# Shaping a nanobody against the RQC P-site tRNA stabilizing factor

The target, the RQC P-site tRNA stabilizing factor from the Terrabacteria group: MRLDKWLKVSRLIKRRTVANEACDNARVTANGRPVKASYDVKAGDVLELRFGERTVKVEVLSVAEHVGKAGAPALYKELL

The starting nanobody: QVKLEESGGGSVQAGGSLRLSCAASGHTISTAIVGWFRQVPGKEREGVARIADGGSDTWYADSVRDRFTISQDNAKNTVYLQMNSLKLEDTAIYYCTLEPEDSDFSFPGDLVWGQGTQVTVSS

This is the structural model for those sequences.
């Protein structure tokens, strides 16, 4: 699944255009490397999102497409 | 300012029931995602249940599925967690959380958190 789509489905970044822009501005790393919006996200990936002074680190648990708003946070586990 | 006030915690014997309440002010719960987390001291907090879309979308952790029911009363701006068939391992501090729908982000650290309410299950 594309990273920008997964960020939207997981609701970490609710709008795909915002997720795409975040990747283009190097605000997202996967396994320690900056990645593009087209990066193929897999379970086990460690993503880091950086927005100003805020940093969010998550482990991808699932890449499922069929989740409601209530279930979206179950697609990942917050690290640290 | 969004504020969450939990109530209904306490002590109960295993197999018993409790109902937790989370009264929200400063935000309408029907346009938010409201949830419950729990934490045993010294361990990581875990998600228990969430409710969204005015009550039509729910999620439960596998450990509580079929025993706990999340619901809401939009007129009272209050979310409930009905906890049935309580087990010793359900002993924890239970926190209400709210995510407003007016942000582009849903970072775990950006949730509104209540003060927590203690649930103690004894044999």
């Amino acid at each position: 699944m594309r990273l920008d789509k997964w960020l939207k489905v997981s609701r970490l970044i609710k709008r795909r255009t915002v997720a795409n822009e975040a990747c283009d501005n190097a605000r997202v790393t996967a396994n320690g490397r900056p990645v593009k919006a087209s990066y193929d996200v897999k379970a086990g990936d460690v993503l880091e999102l950086r927005f100003g002074e805020r940093t969010v680190k998550v482990e991808v648990l699932s890449v499922a497409e069929h989740v409601g708003k209530a279930g979206a946070p179950a697609l990942y586990k917050e690290l640290l | 300012q969004v504020k969450l006030e939990e109530s209904g915690g306490g002590s109960v014997q295993a197999g018993g029931s409790l109902r937790l309440s989370c009264a929200a002010s400063g935000h309408t719960i029907s346009t938010a995602i409201v949830g419950w987390f729990r934490q045993v001291p010294g361990k990581e907090r875990e998600g228990v249940a969430r409710i969204a879309d005015g009550g039509s979308d729910t999620w439960y952790a596998d450990s509580v599925r079929d025993r706990f029911t999340i619901s809401q009363d939009n007129a009272k701006n209050t979310v409930y967690l009905q906890m049935n068939s309580l087990k010793l391992e359900d002993t924890a501090i239970y926190y209400c959380t709210l995510e407003p729908e007016d942000s582009d982000f849903s970072f775990p650290g950006d949730l509104v958190w209540g003060q927590g309410t203690q649930v103690t299950v004894s044999s």

The site has three parts on the target: a basic stretch from Arg11 to Arg15, a greasy patch around Leu12, Phe51 and Val56 bordered by Arg54 and Glu78, and a short helix beginning at Lys69. The nanobody's CDR3 covers the first two, while CDR1 and CDR2 sit against the helix. Residues are numbered sequentially along each chain, not by an antibody scheme.

Every structure and outcome here is a computed prediction, with no experimental check. Each step mutates the parent sequence, the best design so far, and is compared with it.

## The helix and the basic stretch

Step 1, I33E+R50N+S103T+D104S, is predicted to diminish binding sharply. In the parent sequence, binder Ile33 and Arg50 rest on the target helix, while Ser103 and Asp104 hydrogen-bond to target Lys14 through their backbones. The mutant has no reliable pose, so the damage can't be traced.

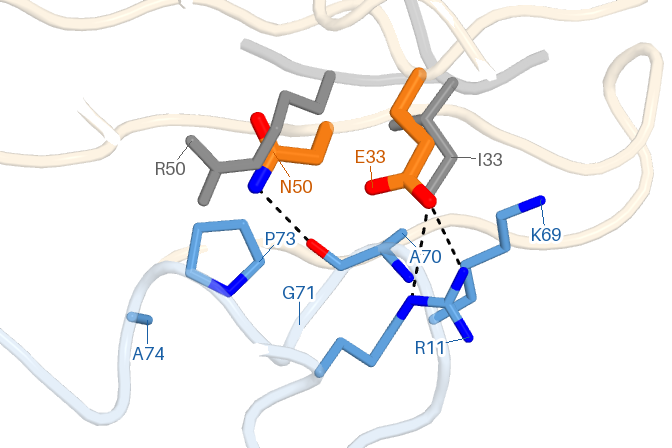
R50N and I33E near target Lys69, Ala70 and Pro73, with old side chains gray, new ones orange and target residues blue. These views use one predicted model apiece and draw its polar contacts as dashes; a bond that most other predictions lack is treated as absent in the text.

With D57Y+E99R+E101H+F105M in step 2, predicted binding is much weaker. The binder gives up two glutamates that paired with target Arg11, Lys14 and Lys69, and again cannot be placed confidently. Putting arginine among those positive charges may contribute.

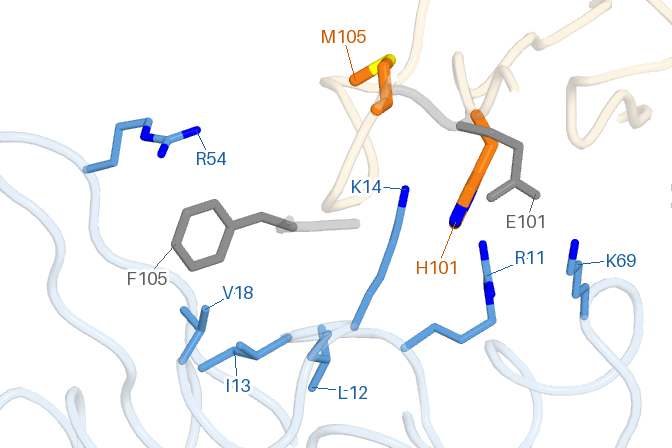
E101H and F105M, laid onto the earlier pose, near target Arg11, Lys14, Val18 and Lys69.

Step 3 tries D53Q alone, and predicted binding is weaker. Binder Asp53 packs against target Lys69 and forms a salt bridge with it, whereas neutral glutamine only grazes it. The negative charge probably matters.

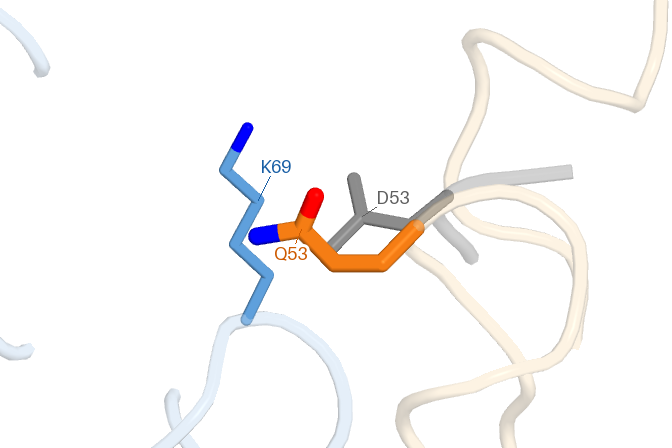
D53Q beside target Lys69.

## The greasy patch and its surroundings

F107G, in step 4, is predicted to diminish binding. Binder Phe107 lies across target Leu12, Leu49, Phe51, Arg54 and Val56, and glycine has no side chain to cover them. Neighboring Ser106 also loses its backbone hydrogen bond to target Leu12.

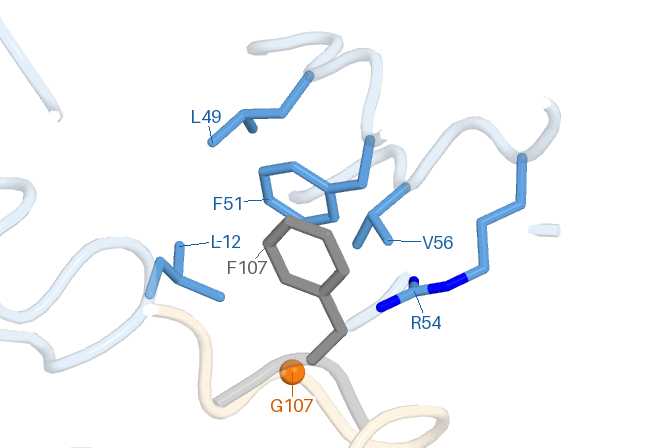
F107G against target Leu12, Phe51 and Val56.

Predicted binding is also weaker for step 5, S103Q+F107Y. The binder's tyrosine keeps only target Phe51 from the old ring's partners, and Gln103 lacks the backbone bond to target Lys14. Either loss could be responsible.

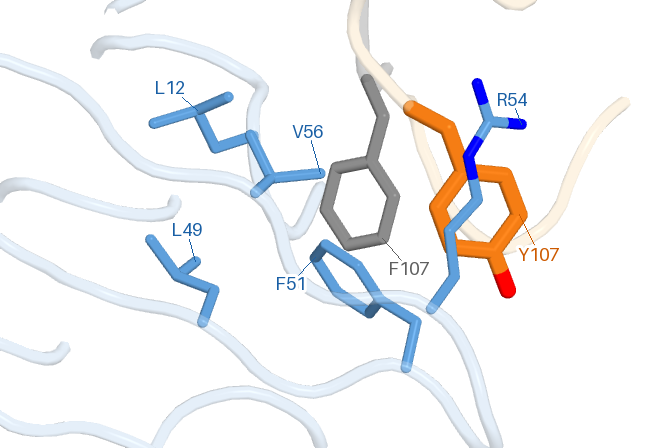
F107Y near target Leu12, Phe51 and Arg54.

Step 6, G109S+D110V, gives weaker predicted binding. Binder Ser109 gains a hydrogen bond to target Arg54, but valine cannot keep Asp110's salt bridge to that residue. Farther away, binder Glu101 loses its bridges to target Arg11 and Lys69.

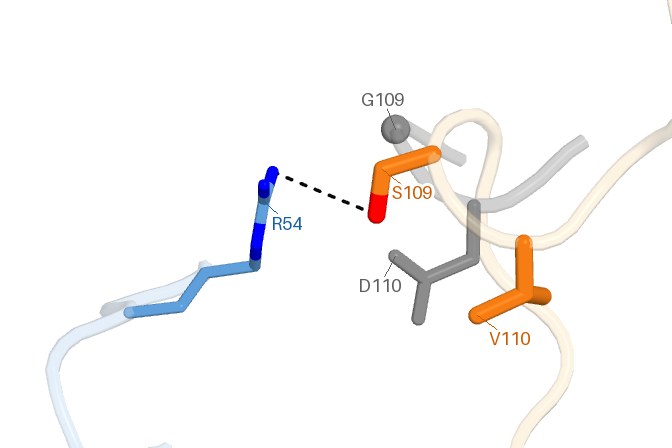
G109S and D110V beside target Arg54.

In step 7, R50I+S103Q+D104W+P108N is predicted to diminish binding greatly. It replaces binder residues that touched target Ala70, Lys14 and Glu78, spanning the whole site. No dependable pose emerges to separate their effects.

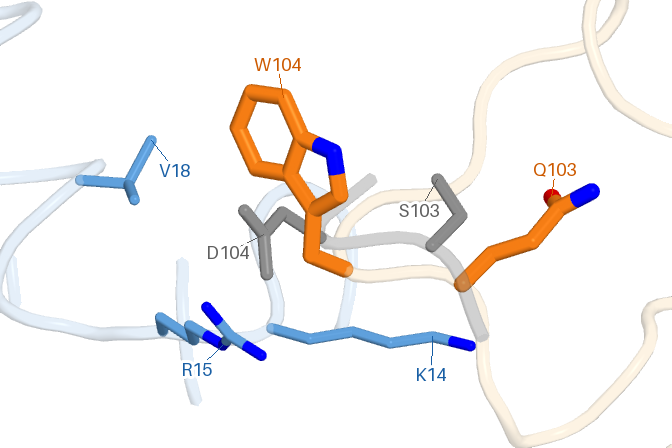
D104W and S103Q near target Lys14, Arg15 and Val18.

Step 8, E101D+F107Y+D110V+L111Y, is predicted to boost binding and becomes the parent sequence. Binder Tyr107 packs against target Phe51 and Val56, and now also hydrogen-bonds to Arg54. Tyr111 brushes target Pro73 and Tyr76. Yet the salt bridges from binder positions 101 and 110 vanish, so the contacts don't readily explain the gain.

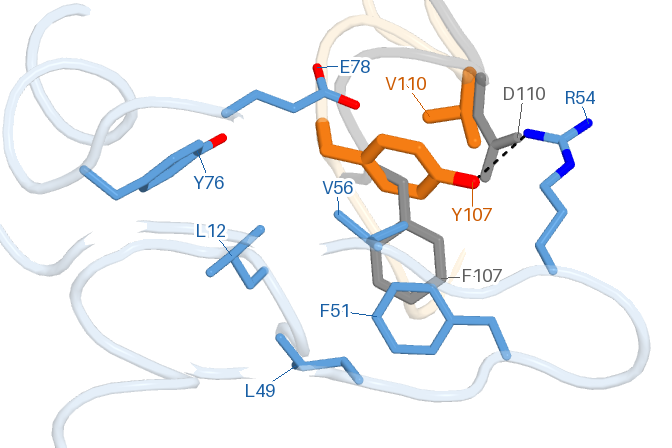
F107Y and D110V near target Phe51, Arg54 and Val56.

## CDR3 along the basic stretch

For S103Q+S106T in step 9, predicted binding is far weaker. Binder Gln103 keeps the backbone bond to target Lys14, Thr106 still bonds to Arg11 and Leu12, and Asp101 even gains salt bridges. The contacts offer no clear cause.

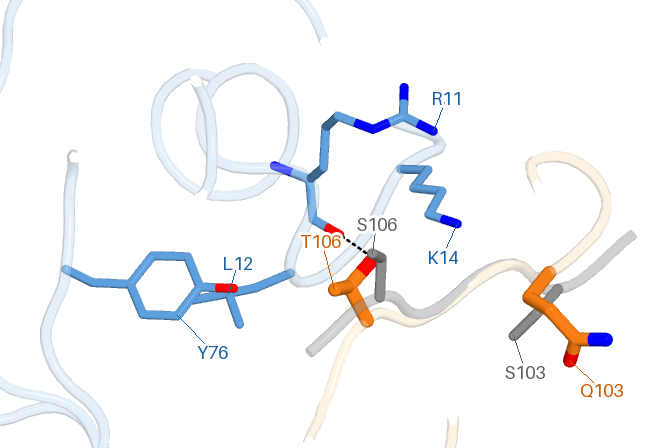
S106T and S103Q near target Arg11, Leu12 and Lys14.

Step 10, R50N+P100N+F105D+S106T, is predicted to diminish binding severely, and the pose shifts. Binder Asn50 still holds target Ala70 but no longer reaches Pro73, and positions 100, 104 and 106 lose backbone bonds to the basic stretch. Binder Phe105 had nestled against target Ile13, Val18 and Phe51, where aspartate makes no lasting contact. A charge plausibly suits that nonpolar spot poorly.

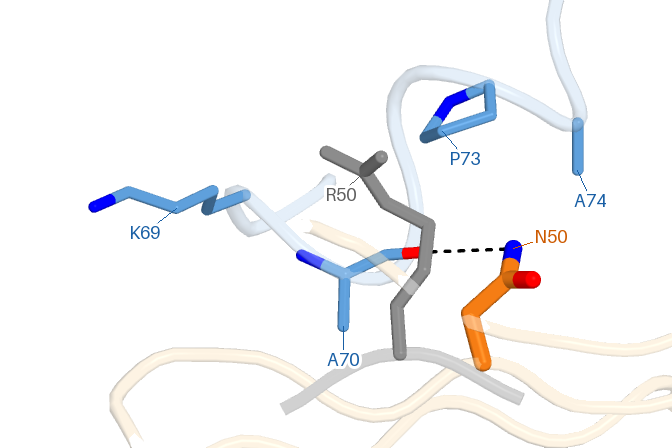
R50N near target Lys69, Ala70 and Pro73.

G109S by itself, in step 11, makes predicted binding much weaker. Binder Gly109 lightly touched target Glu78, and the serine finds no steady partner. Target Arg11 trades binder Glu99 for Asp101, but this hardly accounts for so large a drop.

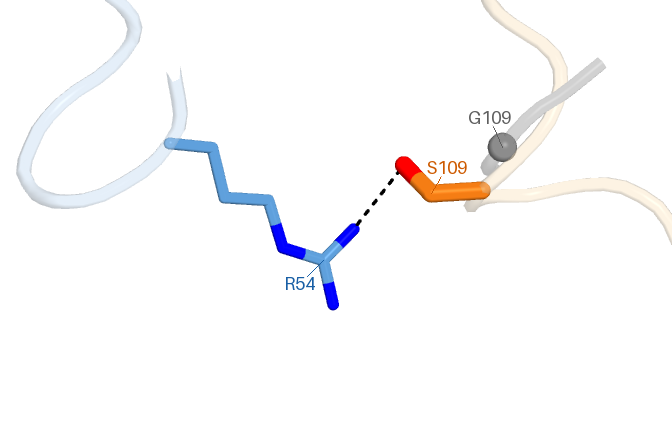
G109S near target Arg54.

Step 12 brings E99D+D104E. Predicted binding is stronger, and both mutations are carried forward. Binder Asp104 already had a backbone bond to target Lys14, a salt bridge to Arg15 and contact with Val18. The longer glutamate keeps these, packs against Arg15 and adds hydrogen bonds to the backbone of Lys14 and Arg15.

Meanwhile, binder position 99 lets go of the target, and Asp101 takes over Arg11 and Lys14 while also reaching Lys69. Either rearrangement could supply the gain.

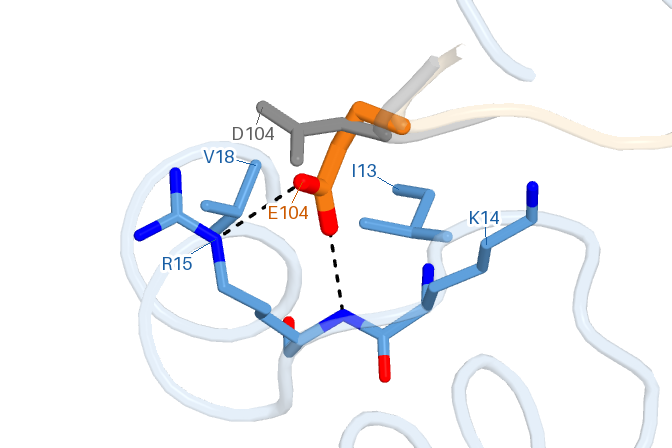
D104E beside target Lys14, Arg15 and Val18.

## The start of the helix

Step 13, D57Y, is predicted to diminish binding. Binder Asp57 packs against target Gly68 and Ala70 and hydrogen-bonds to the backbone of Lys69 and Ala70. A helix's first turn has free NH groups that suit a small carboxylate. Tyrosine only skims Ala70, so losing this cap is the likely cost.

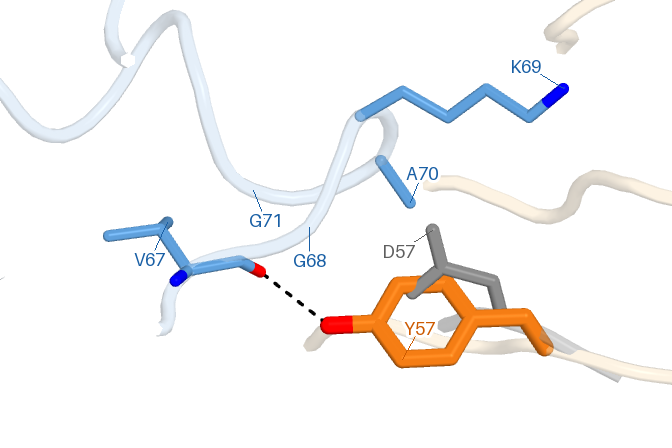
D57Y near target Gly68, Lys69 and Ala70.

## CDR3 between Lys14 and Glu78

G109S returns in step 14, where it is predicted to boost binding and joins the parent sequence. Binder Ser109 hydrogen-bonds to target Glu78 through both backbone and side chain, where glycine made only glancing contact. Binder Ser106 and Tyr107 also settle onto target Leu12, although Ser106 releases Arg11 and Lys14.

Only E99D+D104E separates this design from step 11. Those mutations seemingly position the loop so that the serine can reach a partner.

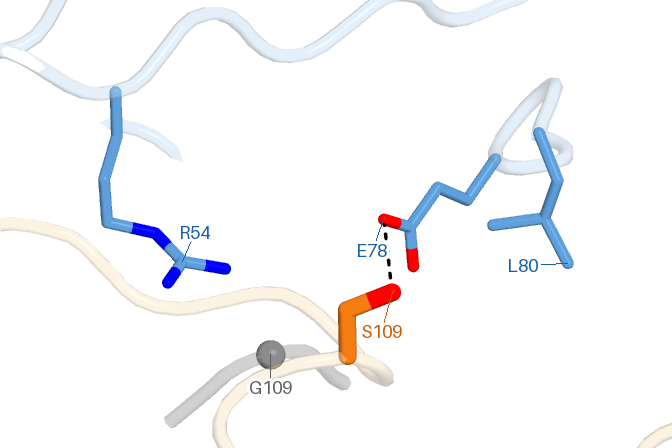
G109S near target Arg54, Glu78 and Leu80.

Predicted binding is far weaker after step 15, P100R+E104D+Y107F+S109G, which includes three reversions. Binder Asp104 loses hold of target Lys14, Arg15 and Val18. Phe107 slips off target Leu12 and Phe51, and Gly109 drops the bonds to Glu78. Arg100, like the proline before it, makes no stable contact, and no single mutation can be blamed.

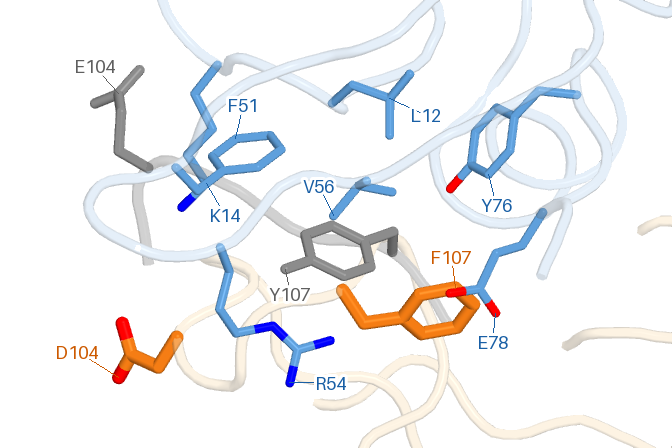
Y107F and E104D near target Leu12, Lys14, Phe51 and Val56.

Step 16, S103P, is predicted to diminish binding markedly. Binder Ser103's backbone bond to target Lys14 disappears, as do Glu104's hydrogen bonds to Lys14 and Arg15. Proline is rigid and lacks a backbone NH, so it probably pushes this segment out of alignment.

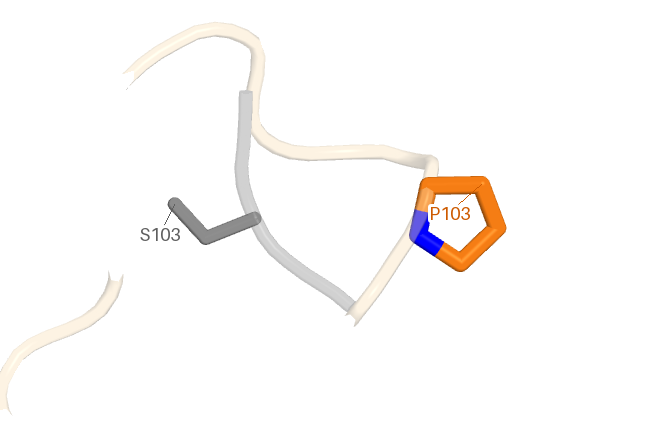
S103P, with the old binder laid onto the new pose and no target residue close enough to draw.

E104P+S109E, in step 17, yields weaker predicted binding. Binder Pro104 keeps the backbone bond to target Lys14 but none of the glutamate's other contacts. Glu109 gains a salt bridge to target Arg54, but puts a negative charge beside Glu78, which serine had hydrogen-bonded. Both mutations may carry a cost.

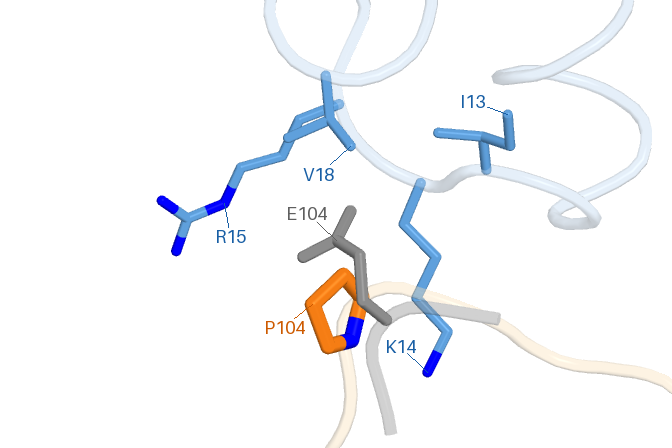
E104P beside target Lys14, Arg15 and Val18.

With P108K in step 18, predicted binding is weaker. Binder Pro108 rests on target Tyr76 and Glu78. Lysine adds a backbone bond to Glu78, but leaves Tyr76 and forms no salt bridge. Binder Ser106 and Tyr107 also come away from target Leu12, suggesting that the proline braces the loop.

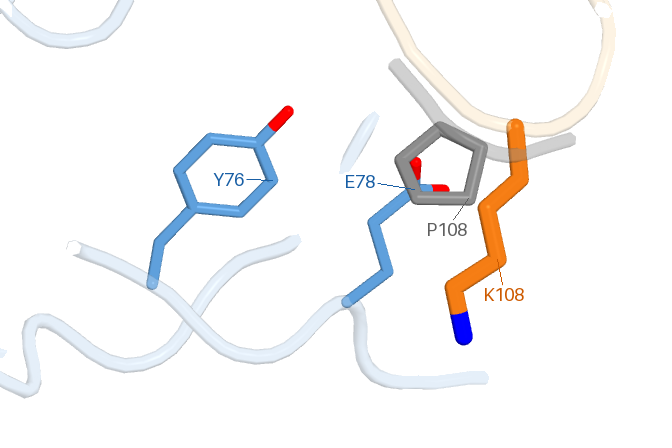
P108K near target Tyr76 and Glu78.

## The edge of CDR2

Step 19, T58L, leaves predicted binding essentially unchanged and is not kept. Threonine and leucine alike make only faint contact with target Ala70, so this binder position appears peripheral.

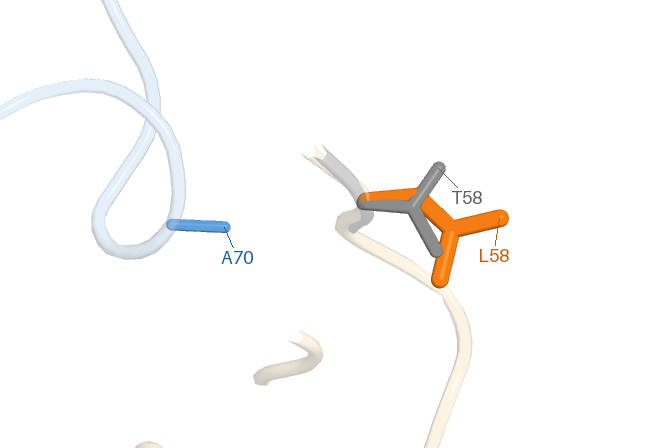
T58L near target Ala70.

## What the target wants

The best design comes from step 14 and carries E99D+E101D+D104E+F107Y+G109S+D110V+L111Y. Its interface is modelled with confidence, and its predicted binding is far stronger than the starting nanobody's.

Its sequence: QVKLEESGGGSVQAGGSLRLSCAASGHTISTAIVGWFRQVPGKEREGVARIADGGSDTWYADSVRDRFTISQDNAKNTVYLQMNSLKLEDTAIYYCTLDPDDSEFSYPSVYVWGQGTQVTVSS

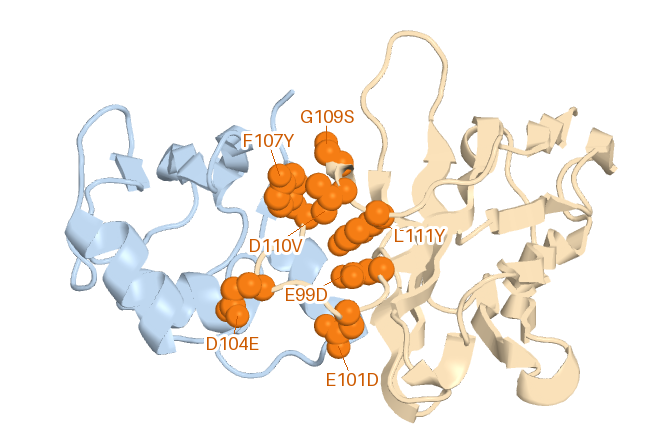
The final complex, with the target pale blue, the binder pale orange and side chains that differ from the start as orange spheres.

The predictions favor acidic binder residues facing the target's positive charges: Asp53 at Lys69, Asp101 among Arg11, Lys14 and Lys69, and Glu104 at Arg15. Framework Glu44 also pairs with target Lys77. At the helix they favor Asp57 as a cap, with binder Ile33, Arg50 and Trp59 packing alongside, though those three are never varied alone.

On the nonpolar surface, the modelled interface relies on aromatic rings at binder positions 105 and 107, followed by Pro108. Ser103 and Ser106 tie the binder's backbone to the basic stretch. Ser109 is favored only in a loop that brings it to target Glu78.

The predictions argue against neutralizing binder Asp53, putting a bulky ring at 57, stripping the ring from 107, and placing proline at 103 or lysine at 108. They also favor judging each CDR3 mutation in its current loop, since the same change can help one parent sequence and hurt another.